# Mutating a minibinder against CcmA

The target is cell shape determination protein CcmA from Spirochaetia.

Target sequence: MPVNMQMTVIGPTLNIVGEINADEKLIIEGKVSTKAINLPGHSFTVGLDAVVEGDVNCSTAIVLGQLKGNIKASKEIYIGEKGTVDGDIESPYIKIEPTGNLTGRMRH

Starting binder sequence: NNNKKKIGIDNKSDLARYVGYAVRRGGKLVGKKGLSKKLRAEVKKIKAFVEFLLDVIENTFDEDEPEIKELKKLLEDILKKLKAKLAQ

In silico complex, binder last:
């Protein structure tokens, strides 16, 4: 039975310019170049193949691909194996896998 | 003790969505022919994410709950396939 999920997936061929504001979960699998991604209270995922630019405000950020920008996550930031964040991150809990990369400052 | 985890994934709906993503992407990777340098890196990324989700279940959810058992089983199944893919 398919799961009824409130989420948006931005596919690998989309190129977005501007600002993203949503009251839902967001998974990016493609290339997104924005100034800001605002998902207060919702999770945000940078998928395996995704390249994202923009500052992120969310509850939980999962970075498996590449992100250039700052992240403020009210609950958690996870930077996976070979995931990259070029910017400052802030969250009560931050987990970076051994080959994950953060170029920036970390605030808890 | 000194590096206590705080797990932000605390509801079943979010957990199910992350598990779905991991299983779908993991399945696609396992099904690919061979093990190129790029594919190996991608498999390792998903494997680590699956292990992270198993940690979330163990630390934040009731593993005796039927929905959680199902999600854990899905993660365990894909983890086996990912490990086998890396071992070839």
């Amino acid at each position: 039975m398919p799961v009824n999920m409130q989420m948006t997936v931005i596919g690998p061929t989309l190129n977005i310019v501007g600002e993203i504001n949503a009251d839902e979960k967001l998974i990016i699998e493609g290339k997104v170049s924005t100034k800001a991604i605002n998902l207060p209270g919702h999770s945000f995922t940078v998928g395996l193949d995704a390249v994202v630019e923009g500052d992120v405000n969310c509850s939980t950020a999962i970075v498996l691909g590449q992100l250039k920008g700052n992240i403020k996550a009210s609950k958690e930031i996870y930077i996976g194996e070979k995931g990259t964040v070029d910017g400052d991150i802030e969250s009560p809990y931050i987990k970076i896998e051994p080959t994950g990369n953060l170029t920036g400052r970390m605030r808890h | 003790n000194n590096n206590k985890k705080k797990i932000g994934i605390d509801n079943k709906s979010d957990l199910a969505r992350y598990v779905g993503y991991a299983v779908r992407r993991g399945g696609k990777l396992v099904g690919k022919k061979g093990l190129s340098k790029k594919l190996r890196a991608e498999v390792k990324k998903i494997k680590a994410f699956v292990e992270f989700l198993l940690d979330v279940i163990e630390n934040t959810f009731d593993e005796d709950e039927p929905e959680i058992k199902e999600l854990k089983k899905l993660l365990e199944d894909i983890l086996k396939k990912l490990k086998a893919k890396l071992a070839q």

All structures and outcomes described here are computed predictions, and none has been measured in the laboratory.

## Trial 1: R17V

Arg17, in the binder's first helix, lies against target residues Met5, Gln6, Met7 and Lys25, with its positive charge close to that of the lysine. R17V gives a better predicted binder and becomes the template, the best design so far, on which further mutations are made.

Val17 still touches Met7 and Lys25, and relief of the charge repulsion probably explains the gain. Elsewhere, binder Ile9 gains a backbone hydrogen bond to target Glu76, while binder Tyr18 loses its hydrogen bond to target Ser43.

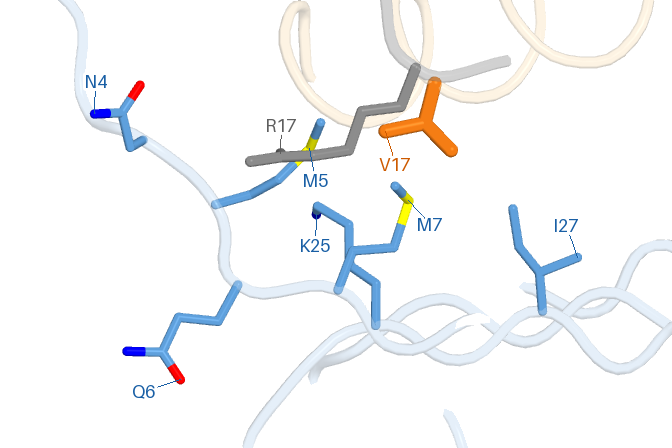
R17V near target Met5, Gln6, Met7 and Lys25, with the old side chain in gray, the new one in orange and target residues in blue. The close-ups each come from a single predicted structure, whose polar contacts are dashed; the description keeps to bonds found in a majority of the models.

## Trial 2: Y21R

One helical turn along the binder, Tyr21 rests on target Ile27, Glu29 and Leu64 and hydrogen-bonds to the backbone of Leu48. Y21R is expected to weaken the complex greatly, so the template keeps tyrosine.

The variant cannot be placed reliably on the target, leaving its contacts unknown. A flexible, charged arginine is probably a poor substitute for an aromatic ring against isoleucine and leucine.

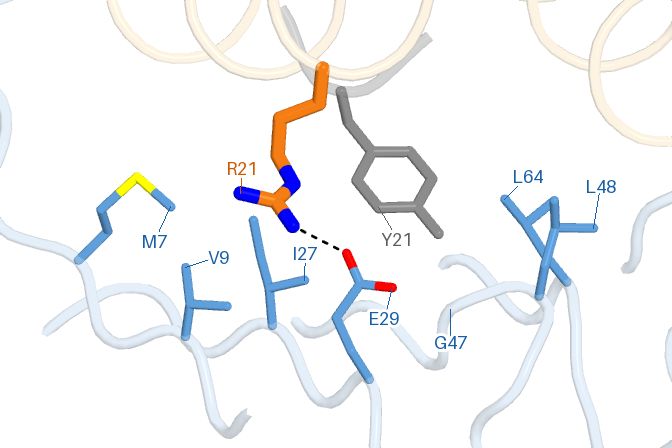
Y21R with target Ile27, Glu29, Leu48 and Leu64.

## Trial 3: Y18F

Binder Tyr18, also in the first helix, contacts target Ser43 and Ile62 and hydrogen-bonds to Thr60. The Y18F variant is predicted to bind the target better, and it becomes the template.

Phe18 keeps the contacts with Ser43 and Ile62 and now lies against Thr60 without a hydrogen bond. The ring appears to be the useful part, while the hydroxyl may cost more to strip of water than its bond repays.

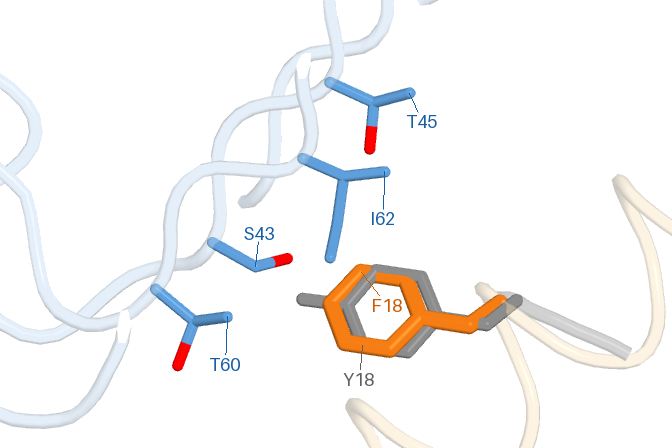
Y18F with target Ser43, Thr45, Thr60 and Ile62.

## Trial 4: I9N

Ile9 sits in the loop before the binder's first helix, touching target Thr60 and Glu76 and making a backbone hydrogen bond to the latter. Given I9N, predicted binding drops sharply, and the mutation is set aside.

No dependable bound arrangement emerges. Asparagine has the same backbone groups, so the loss probably traces to the nonpolar side chain, which may hold the loop against the target.

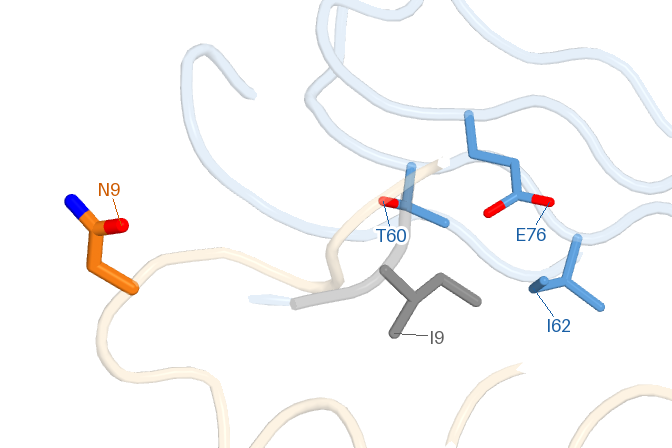
I9N, with the variant laid onto the template's pose, near target Thr60, Ile62 and Glu76.

## Trial 5: R25Y

Arg25, in the binder's first helix, forms salt bridges with target Glu29 and Asp49 and leans on Leu48. After R25Y, the binder shows a loss in computed affinity relative to the template, which keeps arginine.

Tyr25 touches Glu29 and hydrogen-bonds to it, but the salt bridges and the Leu48 contact are gone. A neutral ring seems to suit this acidic patch less well than a positive charge.

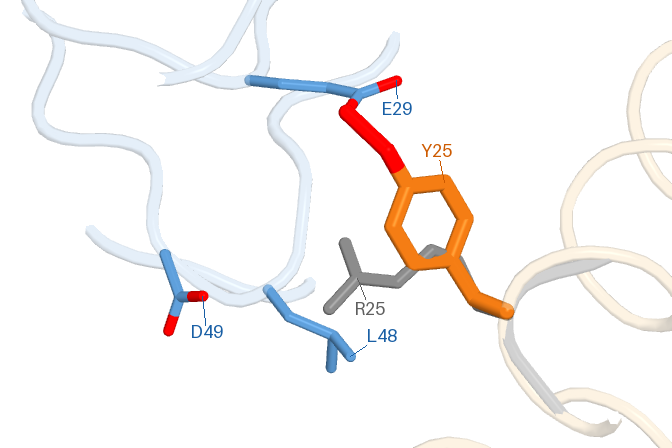
R25Y with target Glu29, Leu48 and Asp49.

## Trial 6: F52I

Phe52, in the binder's second helix, lies across target Glu76, Tyr78 and Lys95. F52I gives a far worse predicted binder and is not carried forward.

The variant's position on the target is too uncertain to assign contacts. A broad, flat ring can cover a tyrosine and the carbon chains of charged residues, a surface that the shorter, branched isoleucine probably cannot span.

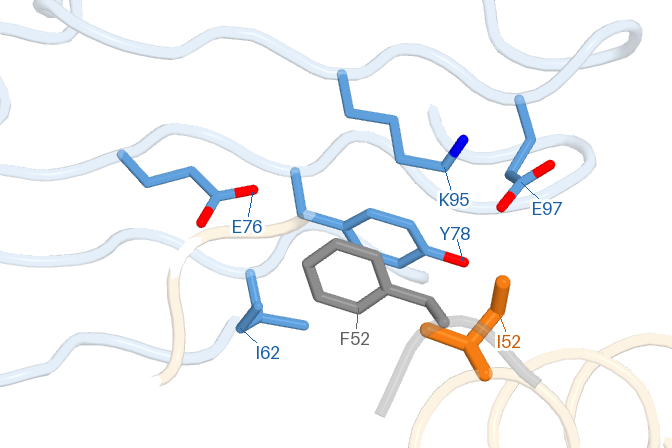
F52I with target Glu76, Tyr78 and Lys95.

## Trial 7: E67M

Glu67, in the binder's third helix, makes no lasting contact with the target. E67M is expected to leave the strength of the complex about unchanged, and the template stays as it is.

Met67 reaches target Val3, near the start of the chain. Chain ends are often mobile, which may explain why this added nonpolar contact counts for little.

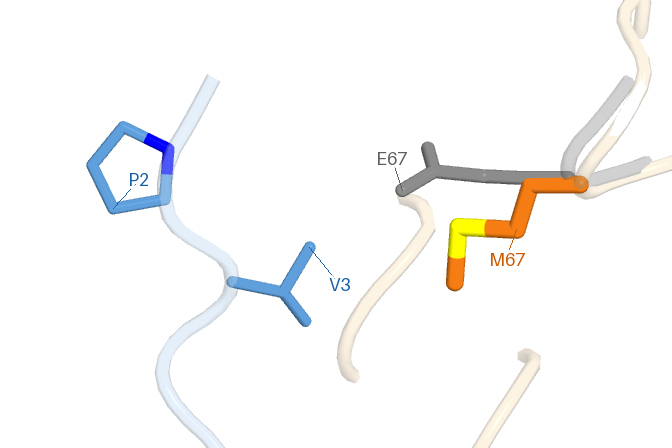
E67M with target Pro2 and Val3.

## Trial 8: L71M

Binder Leu71 also lies in the third helix and has no consistent partner on the target. The L71M variant is predicted to bind about as well as the template, so leucine stays.

Met71 finds no regular partner either. Exchanging similarly sized nonpolar residues here presumably leaves the binding face undisturbed.

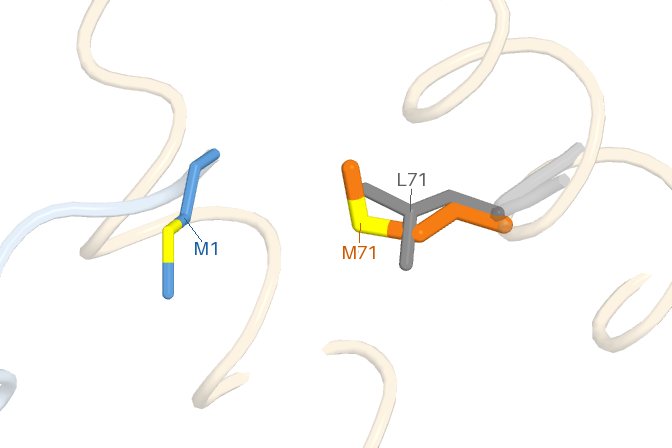
L71M with target Met1.

## Trial 9: G8N

Gly8, in the binder's opening loop, only grazes target Lys75, Glu76 and Tyr93. With G8N, modelled binding drops, and the template retains glycine.

Asn8 makes fuller contact with Glu76 and Tyr93, but binder Phe52 loses its contact with Glu76. The added side chain may crowd this site, or the loop may need a backbone shape that glycine adopts more easily.

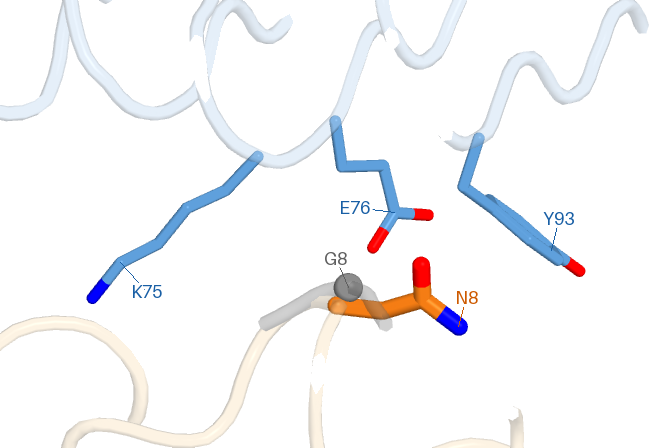
G8N with target Lys75, Glu76 and Tyr93.

## Trial 10: I7M

The adjacent binder residue, Ile7, just brushes target Tyr93. After I7M, the binder shows a gain in predicted affinity over the template and replaces it.

Met7 touches Glu76 and Tyr93 of the target only lightly, so the contacts do not explain the gain. One possibility is that an unbranched side chain lets the loop settle more easily.

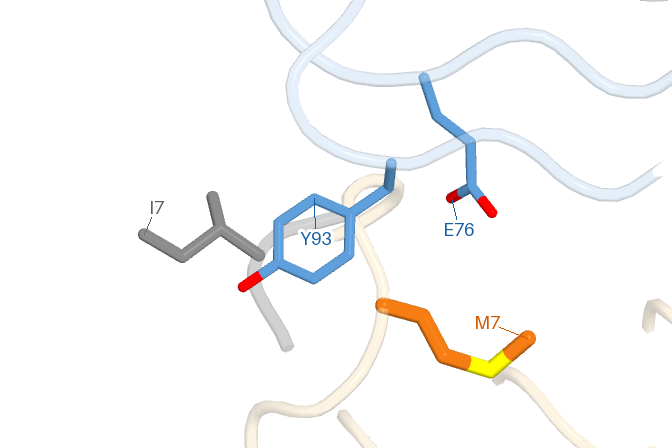
I7M, with the old binder laid onto the new pose, near target Glu76 and Tyr93.

## Trial 11: A16E

Ala16 belongs to the binder's first helix but has no sustained contact with the target. A16E gives essentially no change in predicted binding and is not adopted.

Glu16 likewise forms no lasting contact. The new charge is probably tolerated because it can remain in water.

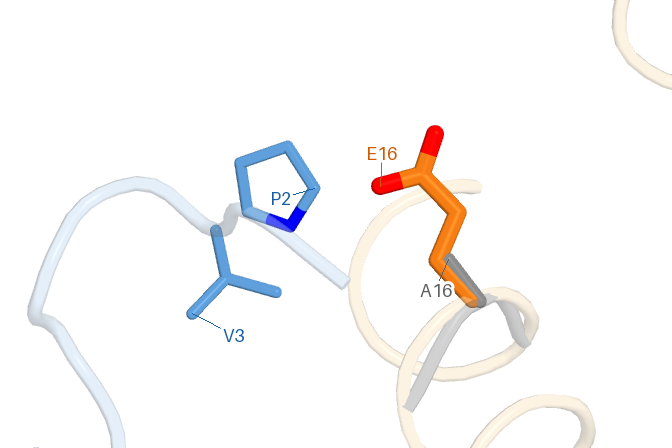
A16E with target Pro2 and Val3.

## Trial 12: F18N

Binder Phe18, introduced in trial 3, covers target Ser43, Thr60 and Ile62. F18N is expected to weaken the complex severely, so phenylalanine remains.

The prediction gives no trustworthy placement for this variant. Phenylalanine outranks tyrosine here and asparagine falls far behind, which suggests that these target strands favor a large, nonpolar partner despite their serine and threonine hydroxyls.

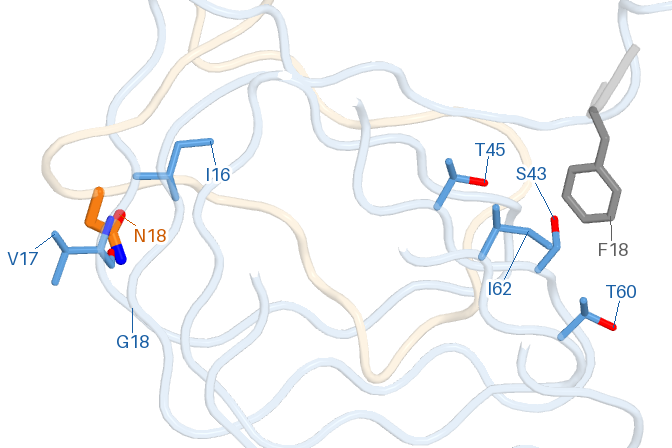
F18N, with the variant laid onto the template's pose, near target Ser43, Thr45, Thr60 and Ile62.

## Trial 13: D14Q

Asp14, in the binder's first helix, forms a salt bridge with target Lys25 and a hydrogen bond with Ser43. The D14Q variant is predicted to bind far worse and is dropped.

Gln14 loses these interactions and hydrogen-bonds to target Ser59 instead. The site probably depends on aspartate's negative charge, its short reach or both, since glutamine changes the two together.

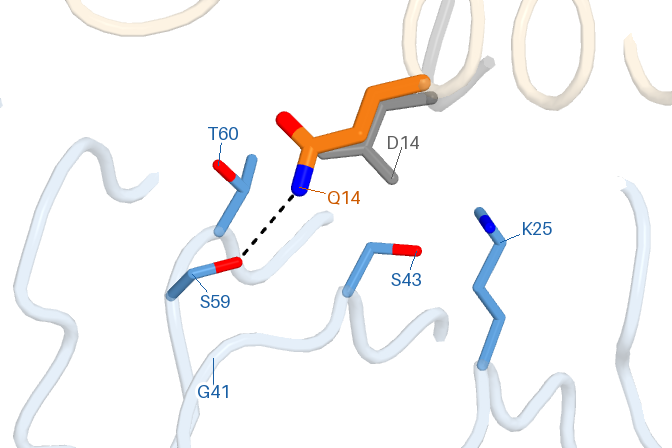
D14Q with target Lys25, Ser43 and Ser59.

## Trial 14: D10Q

Asp10, in the binder's opening loop, pairs with target Lys75 in a salt bridge. Given D10Q, computed binding drops, and the template keeps aspartate.

Gln10 has no persistent contact with the target. Loss of the charge pair is the likely cause, although the penalty is smaller than for the same substitution at binder position 14.

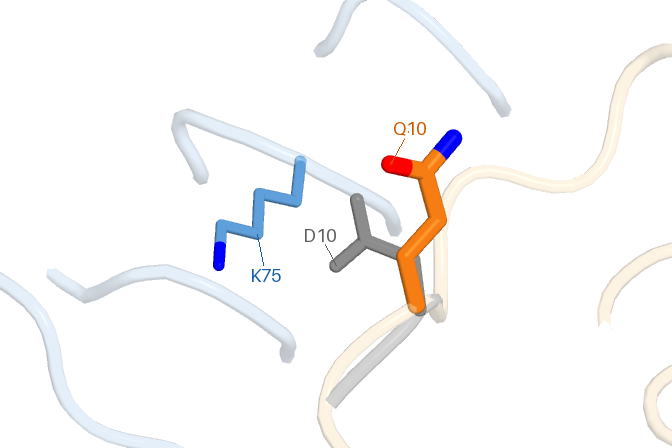
D10Q with target Lys75.

## Trial 15: V17A

Binder Val17, in place since trial 1, sits against target Met7 and Lys25. After V17A, predicted affinity is about level with that of the template, which keeps valine.

Ala17 retains the Lys25 contact but no longer reaches Met7. That alanine does about as well supports the inference that the earlier gain comes mainly from removing arginine, with little owed to valine's particular shape.

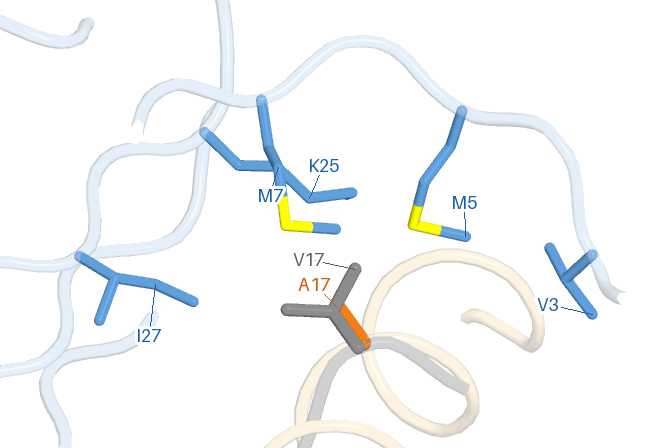
V17A with target Met7, Lys25 and Ile27.

## Trial 16: K45A

Lys45, in the binder's second helix, runs alongside target Leu48, Glu81 and Lys82 and hydrogen-bonds to the backbone of Leu64. K45A gives a better predicted binder and becomes the template.

Ala45 touches only Lys82, but contacts shift elsewhere. Binder Val17 now meets target Ile27, binder Tyr21 meets target Gly47, and binder Glu42 meets target Lys82, while binder Arg25 loses its salt bridge to target Glu29. Removing a long, positive side chain beside Lys82 may let the helices seat more snugly.

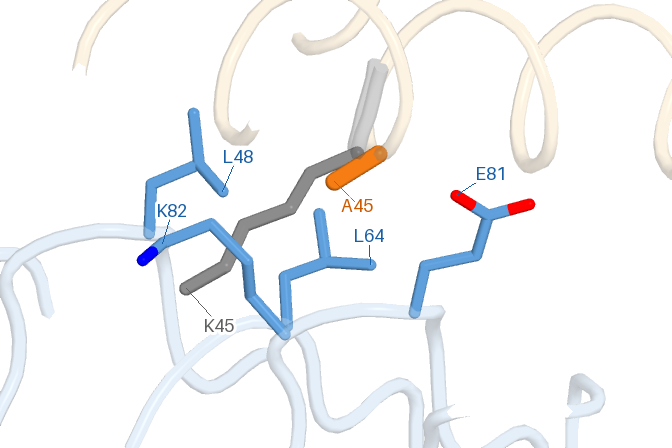
K45A with target Leu48, Leu64, Glu81 and Lys82.

## Trial 17: R25K

In this template, binder Arg25 rests on target Leu48 and forms a salt bridge with Asp49. R25K is expected to leave the complex about as strong as before, and arginine is retained.

Lys25 reproduces the same interactions. Together with the loss predicted for tyrosine in an earlier template, this suggests that a long, positive side chain matters more than arginine specifically.

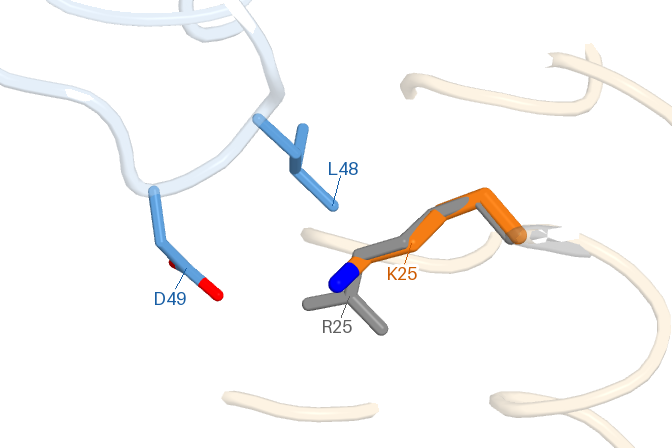
R25K with target Leu48 and Asp49.

## The final design

The best design is the template from trial 16, carrying I7M/R17V/Y18F/K45A. It is predicted to bind far better than the starting design, and its interface is modelled with confidence.

Final binder sequence: NNNKKKMGIDNKSDLAVFVGYAVRRGGKLVGKKGLSKKLRAEVKAIKAFVEFLLDVIENTFDEDEPEIKELKKLLEDILKKLKAKLAQ

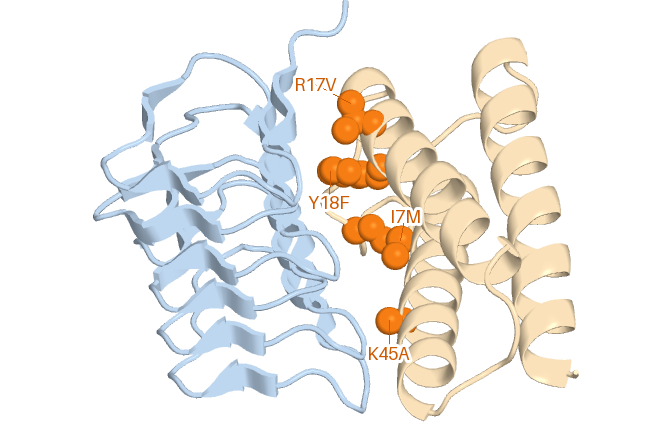
The whole final complex, with the target in pale blue, the binder in pale orange and the I7M/R17V/Y18F/K45A side chains as orange spheres.

## What CcmA wants from a binder

The predictions favor aromatic side chains laid across the target's strands: binder Phe18 on target Ser43, Thr60 and Ile62, binder Tyr21 on target Ile27, and binder Phe52 on target Tyr78 and Lys95. Binder Phe49 contacts the same surface, although no trial tests it. In the binder's opening loop, they favor nonpolar Ile9, glycine at position 8 and, for less clear reasons, methionine at position 7.

Around these contacts, the predictions favor complementary charges. Binder Asp10 and Asp14 pair with target Lys75 and Lys25 respectively, and either arginine or lysine at binder position 25 pairs with target Asp49. Binder positions 17 and 45 do better with small, neutral residues, while the mutations tried at 16, 67 and 71 make little difference.

The predictions argue against replacing the tested rings with nonaromatic residues, making Ile9 polar, enlarging Gly8, neutralizing the binder's paired charges, or placing long, positive side chains beside target Lys25 and Lys82.